# A nanobody against an archaeal NAC protein, change by change

The surface this nanobody covers is largely hydrophobic: a methionine-rich helical stretch near the target's N-terminus and the face of the neighbouring strands, with polar residues around the rim. The target is the nascent polypeptide-associated complex (NAC) protein of a Candidatus Woesearchaeota archaeon.

Target sequence: MFGLKIKDMMKAMQKLGIKQEKVDSEEVVISCKDKDIVIKNPDVVIVDFQGQKVFQISGVIEERKKIGISDEDVSLVAEKAGVSEEKAREALEEAGGDIAKALLKLEKGE

Starting nanobody: QVQLQESGGGLVQAGGSLRLSCAASGTIYGINVMGWYRQAPGKERELVASILGGRMTGYADSVKGRFTISRDNAKNTVYLQMNSLKPEDTAVYYCAVLFFAASPSEENELYWGQGTQVTVSS

This is the structural model for those sequences.
Amino acid sequence: MFGLKIKDMMKAMQKLGIKQEKVDSEEVVISCKDKDIVIKNPDVVIVDFQGQKVFQISGVIEERKKIGISDEDVSLVAEKAGVSEEKAREALEEAGGDIAKALLKLEKGE
Amino acid sequence: QVQLQESGGGLVQAGGSLRLSCAASGTIYGINVMGWYRQAPGKERELVASILGGRMTGYADSVKGRFTISRDNAKNTVYLQMNSLKPEDTAVYYCAVLFFAASPSEENELYWGQGTQVTVSS
Repeated sequence: MFGLKIKDMMKAMQKLGIKQEKVDSEEVVISCKDKDIVIKNPDVVIVDFQGQKVFQISGVIEERKKIGISDEDVSLVAEKAGVSEEKAREALEEAGGDIAKALLKLEKGE
Repeated sequence: QVQLQESGGGLVQAGGSLRLSCAASGTIYGINVMGWYRQAPGKERELVASILGGRMTGYADSVKGRFTISRDNAKNTVYLQMNSLKPEDTAVYYCAVLFFAASPSEENELYWGQGTQVTVSS
């Protein structure tokens, strides 16, 4: 009892807007609050279901810790630059947590 | 390695309703599309409805608005609610699952159930 073969089933599904897509990808990054999940040279398969895409991603998973910005660092930058703690935090985030770079950015942005 | 068992077929008068069930045994994994196909006597097997996950559904034009596919992932079971049945819906209904390969070097896998007869009398 063999009905449709895979190729024929894929054609039938494609008429309903369901298709498989292949992607050559060098890297996938999932950005989380406290870390990045990085998959280099992943296998990525996409199924597009009527414009809604589902991804299957496999490969060697690495985690990169996001640079932590302490309240002490924010207070230091805010005090030294004469800005709000909100602006100091934004500058630190843009500077990757580097206090010297954050202070420099705040001086240049005046 | 996946086995599919349909149930719920039978004889019903036009305008009636039936609910088909398809229980999957074995490992369900990865991205998969489960669906219902039908084959009337002397005709080719045709796709009726498909589901991915619990909410992404697609239907052939001939059954839109009358048929609803749904899936209980905890039970590995897919359903087809068939309302407002017509004699033209008479067919053997087959459940199928297509597994999409996890990598480009692998092939997709397709499994079929044995089928269940639906007969709609006028």

Numbering runs sequentially along each chain, not by an antibody scheme. All structures and changes in binding described here are predictions, not measurements.

At the start, the nanobody's framework residues Tyr37, Leu47 and Trp112, with Leu98 and Leu110 of CDR3, cover the target's N-terminal stretch from Leu4 to Leu16. Ile31 of CDR1 and Leu52 and Met56 of CDR2 lie on the strands, around target Val47, Phe49 and Val54. Each candidate is built on the best design so far and compared with it.

## S50D and F100Y

Upon S50D and F100Y, the complex is predicted to form far less readily. Binder Ser50, in CDR2, grazes target Leu16, Ile18 and Phe49, while Phe100, in CDR3, rests against target Met10, Gln20 and Val47. The candidate has no reliable pose. A carboxylate among hydrophobic side chains is a plausible cost, but the two changes cannot be separated here.

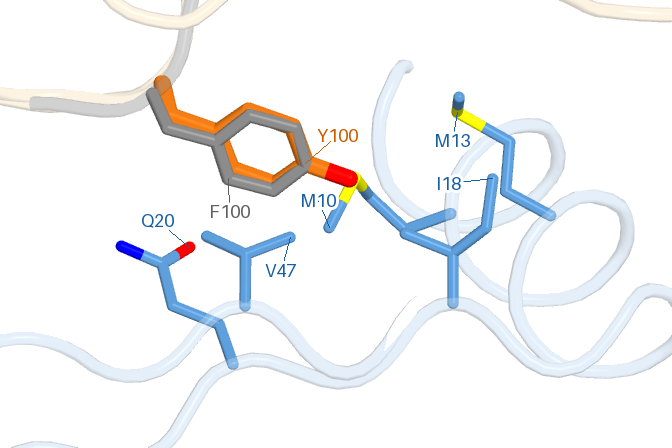
F100Y near target Met10, Gln20 and Val47, with the old side chain gray, the new one orange and target residues blue. These views use one predicted model apiece and draw its polar contacts as dashes; the text counts only contacts that most of the models share.

## M56L

The M56L change is predicted to be neutral for binding. Binder Met56 lies against target Phe49, Gln52 and Val54; the shorter leucine keeps the first two and loses Val54. Binder Arg45 also picks up target Leu4. Either hydrophobic side chain seems adequate, and the starting design stays.

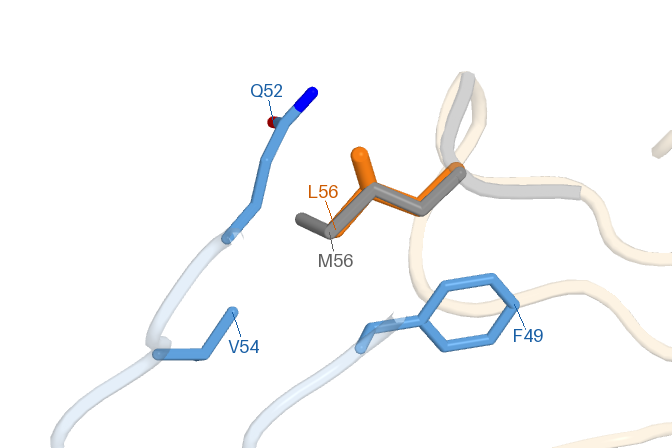
M56L beside target Phe49, Gln52 and Val54.

## F100Q and L110W

With F100Q and L110W, the binder is expected to bind much less tightly, and it cannot be placed with confidence. Glutamine removes the ring that meets target Met10, Gln20 and Val47, while tryptophan adds bulk where binder Leu110 touches target Ile6 and Met9. Lost packing, crowding or both could be responsible.

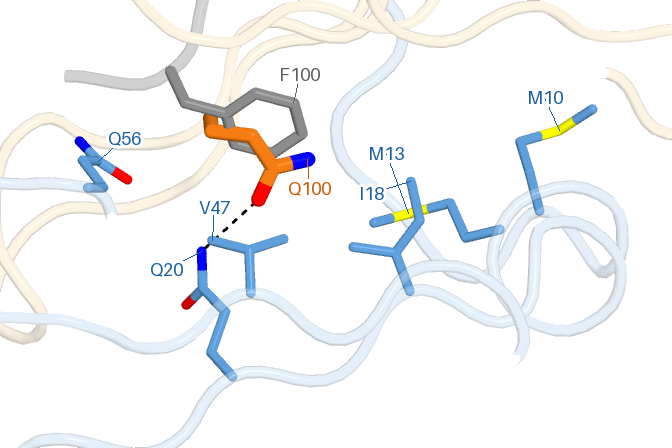
F100Q near target Met10, Gln20 and Val47.

## G58A

Upon G58A, the modelled complex forms more readily. Binder Gly58, in CDR2, only skims target Leu16, Phe49 and Gln50, whereas alanine sits firmly against Leu16 and Phe49. Its methyl probably fills a small hydrophobic gap between helix and strand. Binder Arg45 also gains a hydrogen bond to the backbone of target Phe2. This becomes the best design so far.

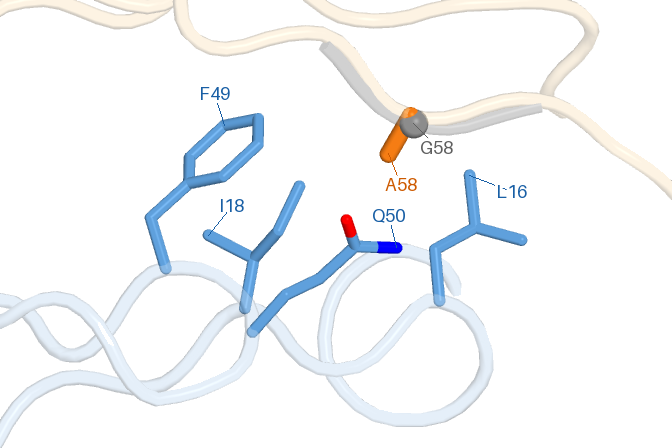
G58A with target Leu16, Ile18, Phe49 and Gln50.

## A58L and A102G

Together, A58L and A102G are predicted to hurt binding severely. No dependable pose emerges. Leucine may overfill the space that binder Ala58 occupies against target Leu16 and Phe49. Glycine could also loosen CDR3, where Ala102 lightly touches target Asp43, Val45, Gln56 and Ser58.

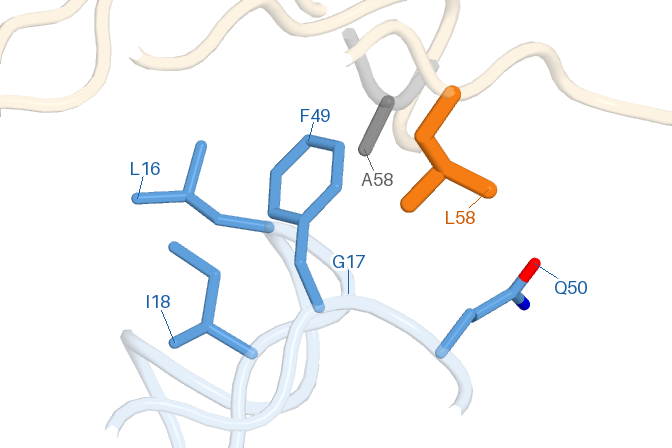
A58L near target Leu16, Ile18 and Phe49.

## Y59L, F100R, A102P and S103G

With Y59L, F100R, A102P and S103G, the binder appears in the prediction to bind far less tightly, with no credible pose. Binder Tyr59 has only a glancing contact with target Leu16. The other changes rework CDR3: arginine brings charge to the patch of target Met10, Met13 and Val47, proline constrains the backbone, and glycine removes the serine touching target Asp43. No single cause can be picked out.

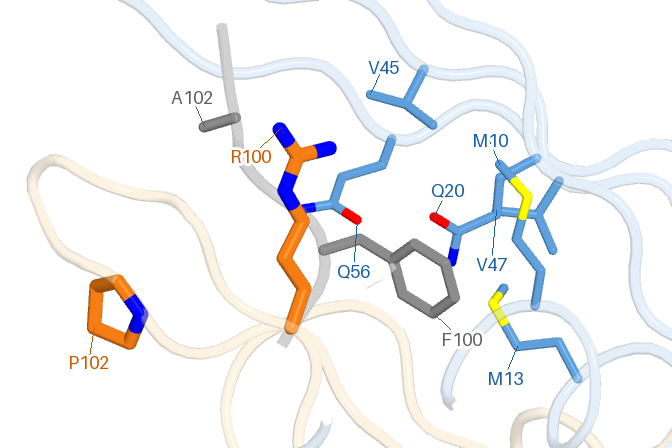
F100R and A102P near target Met10, Met13, Val45 and Val47.

## M56L on the Ala58 design

Upon M56L, now alongside Ala58, the complex is computed to form about as readily. Leucine again keeps target Phe49 and Gln52 and gives up Val54, suggesting that this last contact matters little. Met56 stays in the best design so far.

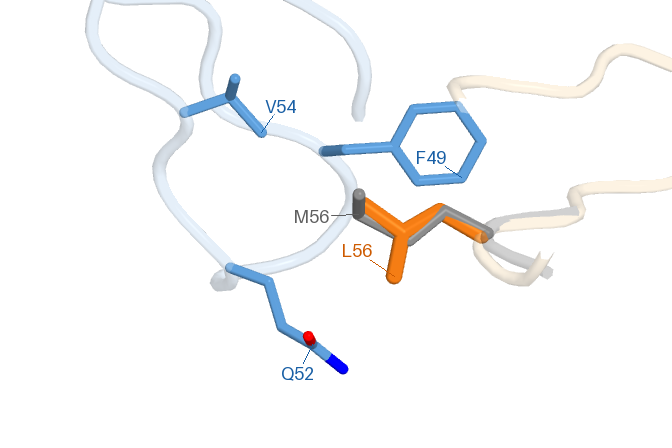
M56L with target Phe49, Gln52 and Val54.

## S103R

The S103R change is neutral for predicted binding. Binder Ser103 touches target Asp43, and arginine keeps that contact while adding a salt bridge. The charge pairing may only repay the cost of desolvating and ordering a long side chain. Serine is retained.

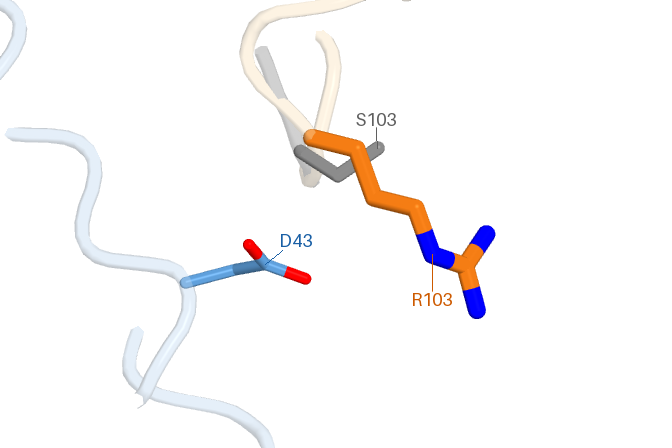
S103R beside target Asp43.

## P104K and L110N

With P104K and L110N, the binder is predicted to bind more tightly. Binder Pro104 lies against target Asp43; lysine instead forms a salt bridge with target Asp24. Asn110 keeps the leucine's contacts with target Ile6 and Met9 and adds a hydrogen bond to the backbone of target Leu4. Binder Glu106 also gains a backbone hydrogen bond with target Lys22. Both new side chains find suitable polar partners, so the credit cannot be divided, and both are carried forward.

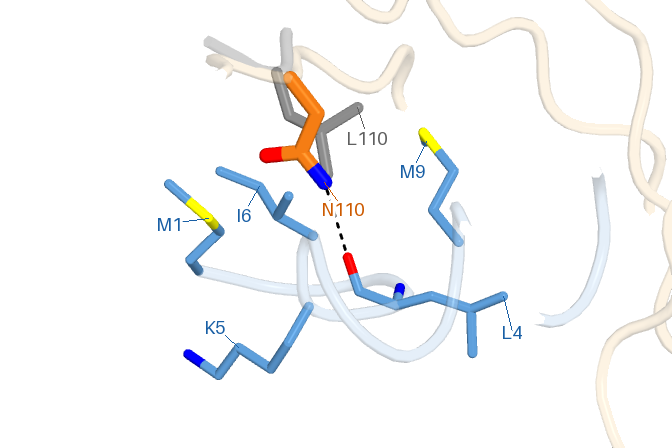
L110N with target Leu4, Ile6 and Met9.

## M34F, M56L, F99L and F100Y

Upon M34F, M56L, F99L and F100Y, the predicted complex forms more readily. Binder positions 34 and 99 make no persistent target contact before or after, and Leu56 behaves as it did alone. Tyr100 keeps target Gln20 and Val47 but loses Met10 and Met13, and the bond from binder Glu106 to target Lys22 disappears.

The contacts do not explain the gain; better internal support for the loops is one possibility. Since tyrosine is acceptable here, Asp50 becomes the likelier problem in the first candidate. All four changes enter the best design so far.

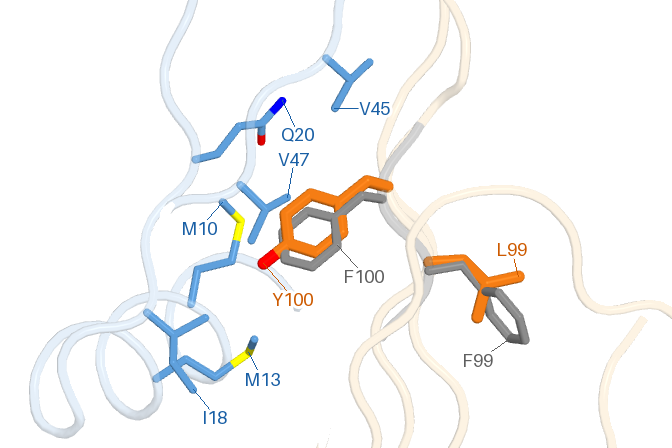
F100Y and F99L, with target Met10, Met13, Gln20 and Val47.

## I51V and K104G

The I51V and K104G changes are computed to be neutral for binding. Binder position 51 brushes target Phe49 either way. Gly104 gives up the salt bridge to target Asp24 and only grazes Lys22. That bridge therefore looks dispensable, which hints that Asn110, or the removal of proline, mattered more earlier. Neither change is kept.

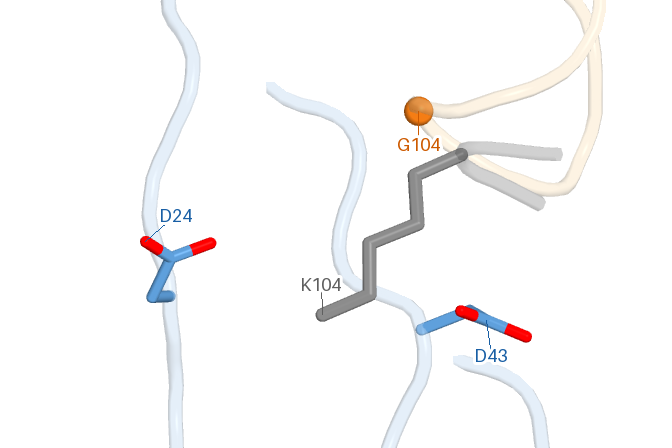
K104G near target Asp24 and Asp43.

## G30A, S50R, L52P and L98I

With G30A, S50R, L52P and L98I, the binder is expected to bind much less tightly, and its placement is uncertain. Binder Gly30 only skirts target Gln56, but the other sites face hydrophobic surface. Arg50 brings bulk and charge toward target Leu16, Ile18 and Phe49. Pro52 replaces a leucine lying on target Phe49 and Val54, and Ile98 alters the shape presented to target Met9, Met10 and Met13. Any of these could disturb the fit.

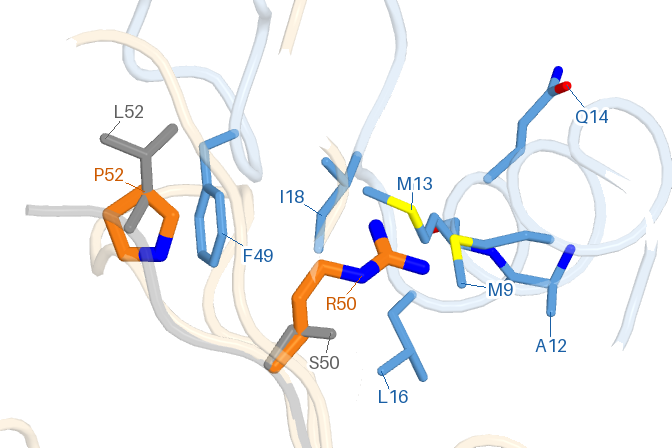
L52P and S50R, laid onto the earlier design's pose, near target Leu16, Ile18 and Phe49.

## S50G, Y100V, A102L and S103G

Upon S50G, Y100V, A102L and S103G, the modelled complex forms less readily. Binder Val100 touches target Val45 instead of Gln20 and Val47. Gly50 loses a light contact with target Ile18, and Gly103 only skims target Asp43 and Lys22. There are gains too: binder Leu102 and Ala101 make backbone hydrogen bonds with target Ser58 and Gln56 respectively, and Asn108 reaches target Ile6. These apparently fail to offset the lost packing or a floppier backbone.

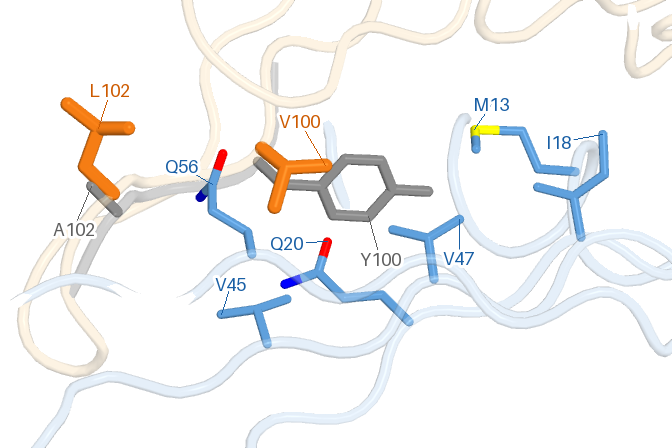
Y100V and A102L near target Gln20, Val45, Val47 and Gln56.

## V33A and S50V

The V33A and S50V changes hurt predicted binding badly. Binder Ala33, in CDR1, loses the valine's contact with target Met13, while Val50 presses against target Ile18 and Phe49. The pose shifts: binder Leu52 and Tyr100 gain target Val47 and Val45 respectively, but Ile31 loses its packing against target Val47 and Gln56, and Ala58 leaves target Gln50. Removing bulk at one site and adding it at another may tilt the nanobody out of its seat.

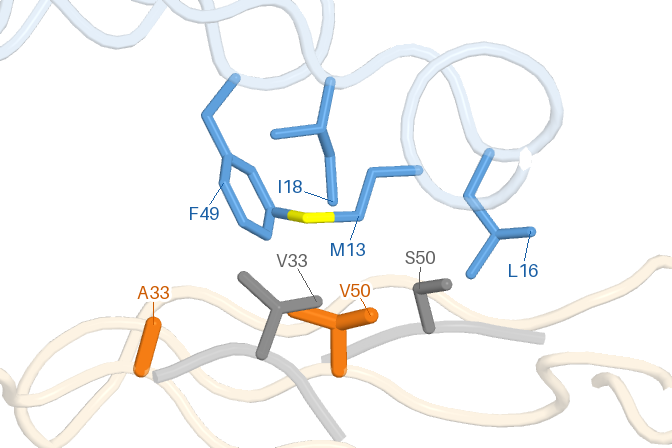
S50V and V33A with target Met13, Leu16, Ile18 and Phe49.

## L56Y, Y100V, A102F and N110G

With L56Y, Y100V, A102F and N110G, the binder is predicted to bind less tightly. Binder Tyr56 keeps target Phe49 and Gln52. Val100 again trades target Gln20 and Val47 for Val45, Phe102 lies against target Gln56, and CDR3 gains backbone hydrogen bonds with target Asp43, Gln56 and Ser58.

Meanwhile, Gly110 loses the bond to target Leu4 and most of the contact with Ile6 and Met9. Binder Tyr37 and Trp112 let go of target Leu4 and Gly3 respectively. The weaker hold on the N-terminus and the missing ring at binder position 100 are both plausible causes.

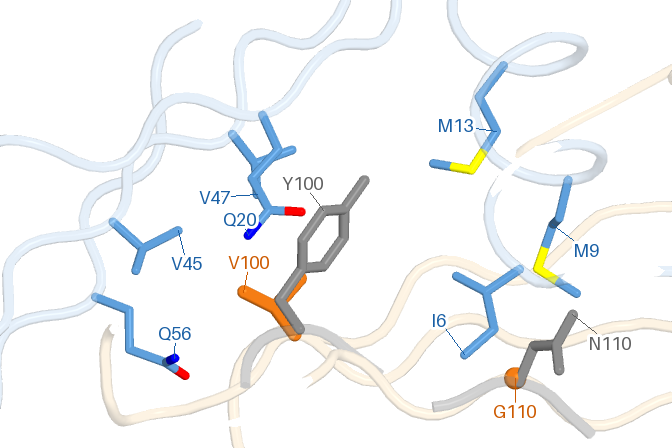
Y100V and N110G near target Ile6, Met9, Gln20, Val45 and Val47.

## L56I, A58S, L98G and Y100L

Upon L56I, A58S, L98G and Y100L, the complex is computed to form far less readily, and no trustworthy pose is found. Gly98 strips away the side chain covering target Met9, Met10 and Met13, a likely cost. But the binder also loses its ring at 100, gains a hydroxyl at 58 facing target Leu16 and Phe49, and changes branching at 56, so the blame is uncertain.

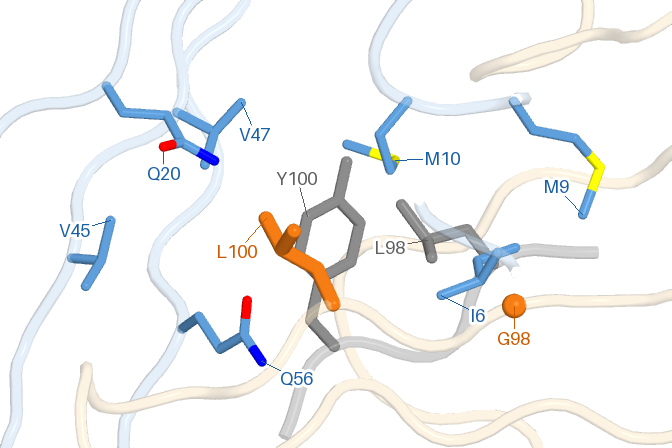
Y100L and L98G near target Met9, Met10, Gln20 and Val47.

## A58I and N108H

The A58I and N108H changes are expected to hurt binding greatly, leaving the pose unresolved. Isoleucine, like leucine earlier, may be too large for the space by target Leu16, Phe49 and Gln50. Histidine also replaces binder Asn108, which hydrogen-bonds to target Gln20, so crowding is not the only possible explanation.

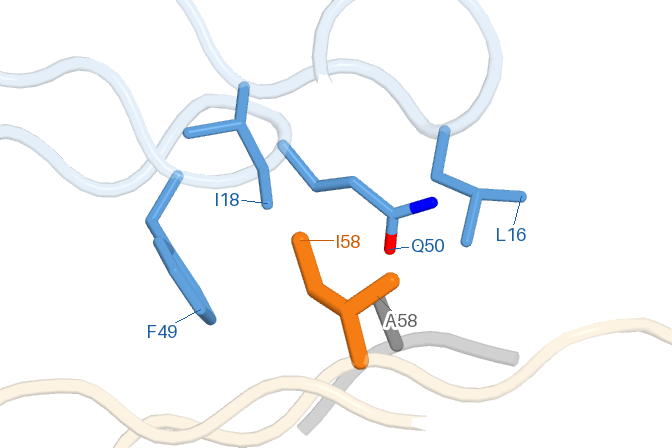
A58I with target Leu16, Ile18, Phe49 and Gln50.

## What this target wants from a binder

The best design overall carries M34F, M56L, G58A, F99L, F100Y, P104K and L110N. It is predicted to bind far better than the starting nanobody, with a confidently modelled interface.

Final sequence: QVQLQESGGGLVQAGGSLRLSCAASGTIYGINVFGWYRQAPGKERELVASILGGRLTAYADSVKGRFTISRDNAKNTVYLQMNSLKPEDTAVYYCAVLLYAASKSEENENYWGQGTQVTVSS

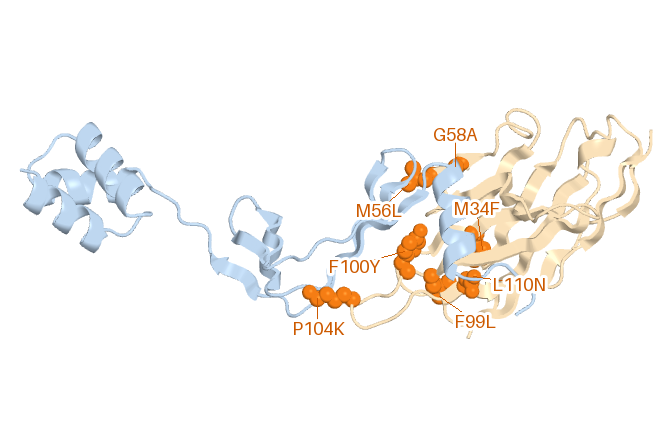
The whole final complex, with the target pale blue, the binder pale orange and side chains that differ from the start as orange spheres.

The predictions favor hydrophobic cover for both parts of the site. Binder Val33, Tyr37, Leu47, Leu98 and Trp112 meet the target's N-terminal stretch, while Ile31, Leu52 and Leu56 lie on its strands. Between helix and strand, they favor alanine at binder position 58, the only gain traced to a single change, and a small, uncharged serine at 50.

In CDR3, they favor phenylalanine or tyrosine at 100, against target Gln20 and Val47. Asn110 suits its place by combining packing with a hydrogen bond to the target backbone, and Asn108 supplies a partner for target Gln20. Binder position 56 accepts methionine or leucine, and salt bridges from 103 or 104 show no clear benefit.

The predictions argue against charge or extra bulk at binder position 50, large side chains at 58, loss of the ring at 100, and trimming 33, 98 or 110. Each of these was tried only alongside other changes, so the warnings are inferences from the pattern of candidates.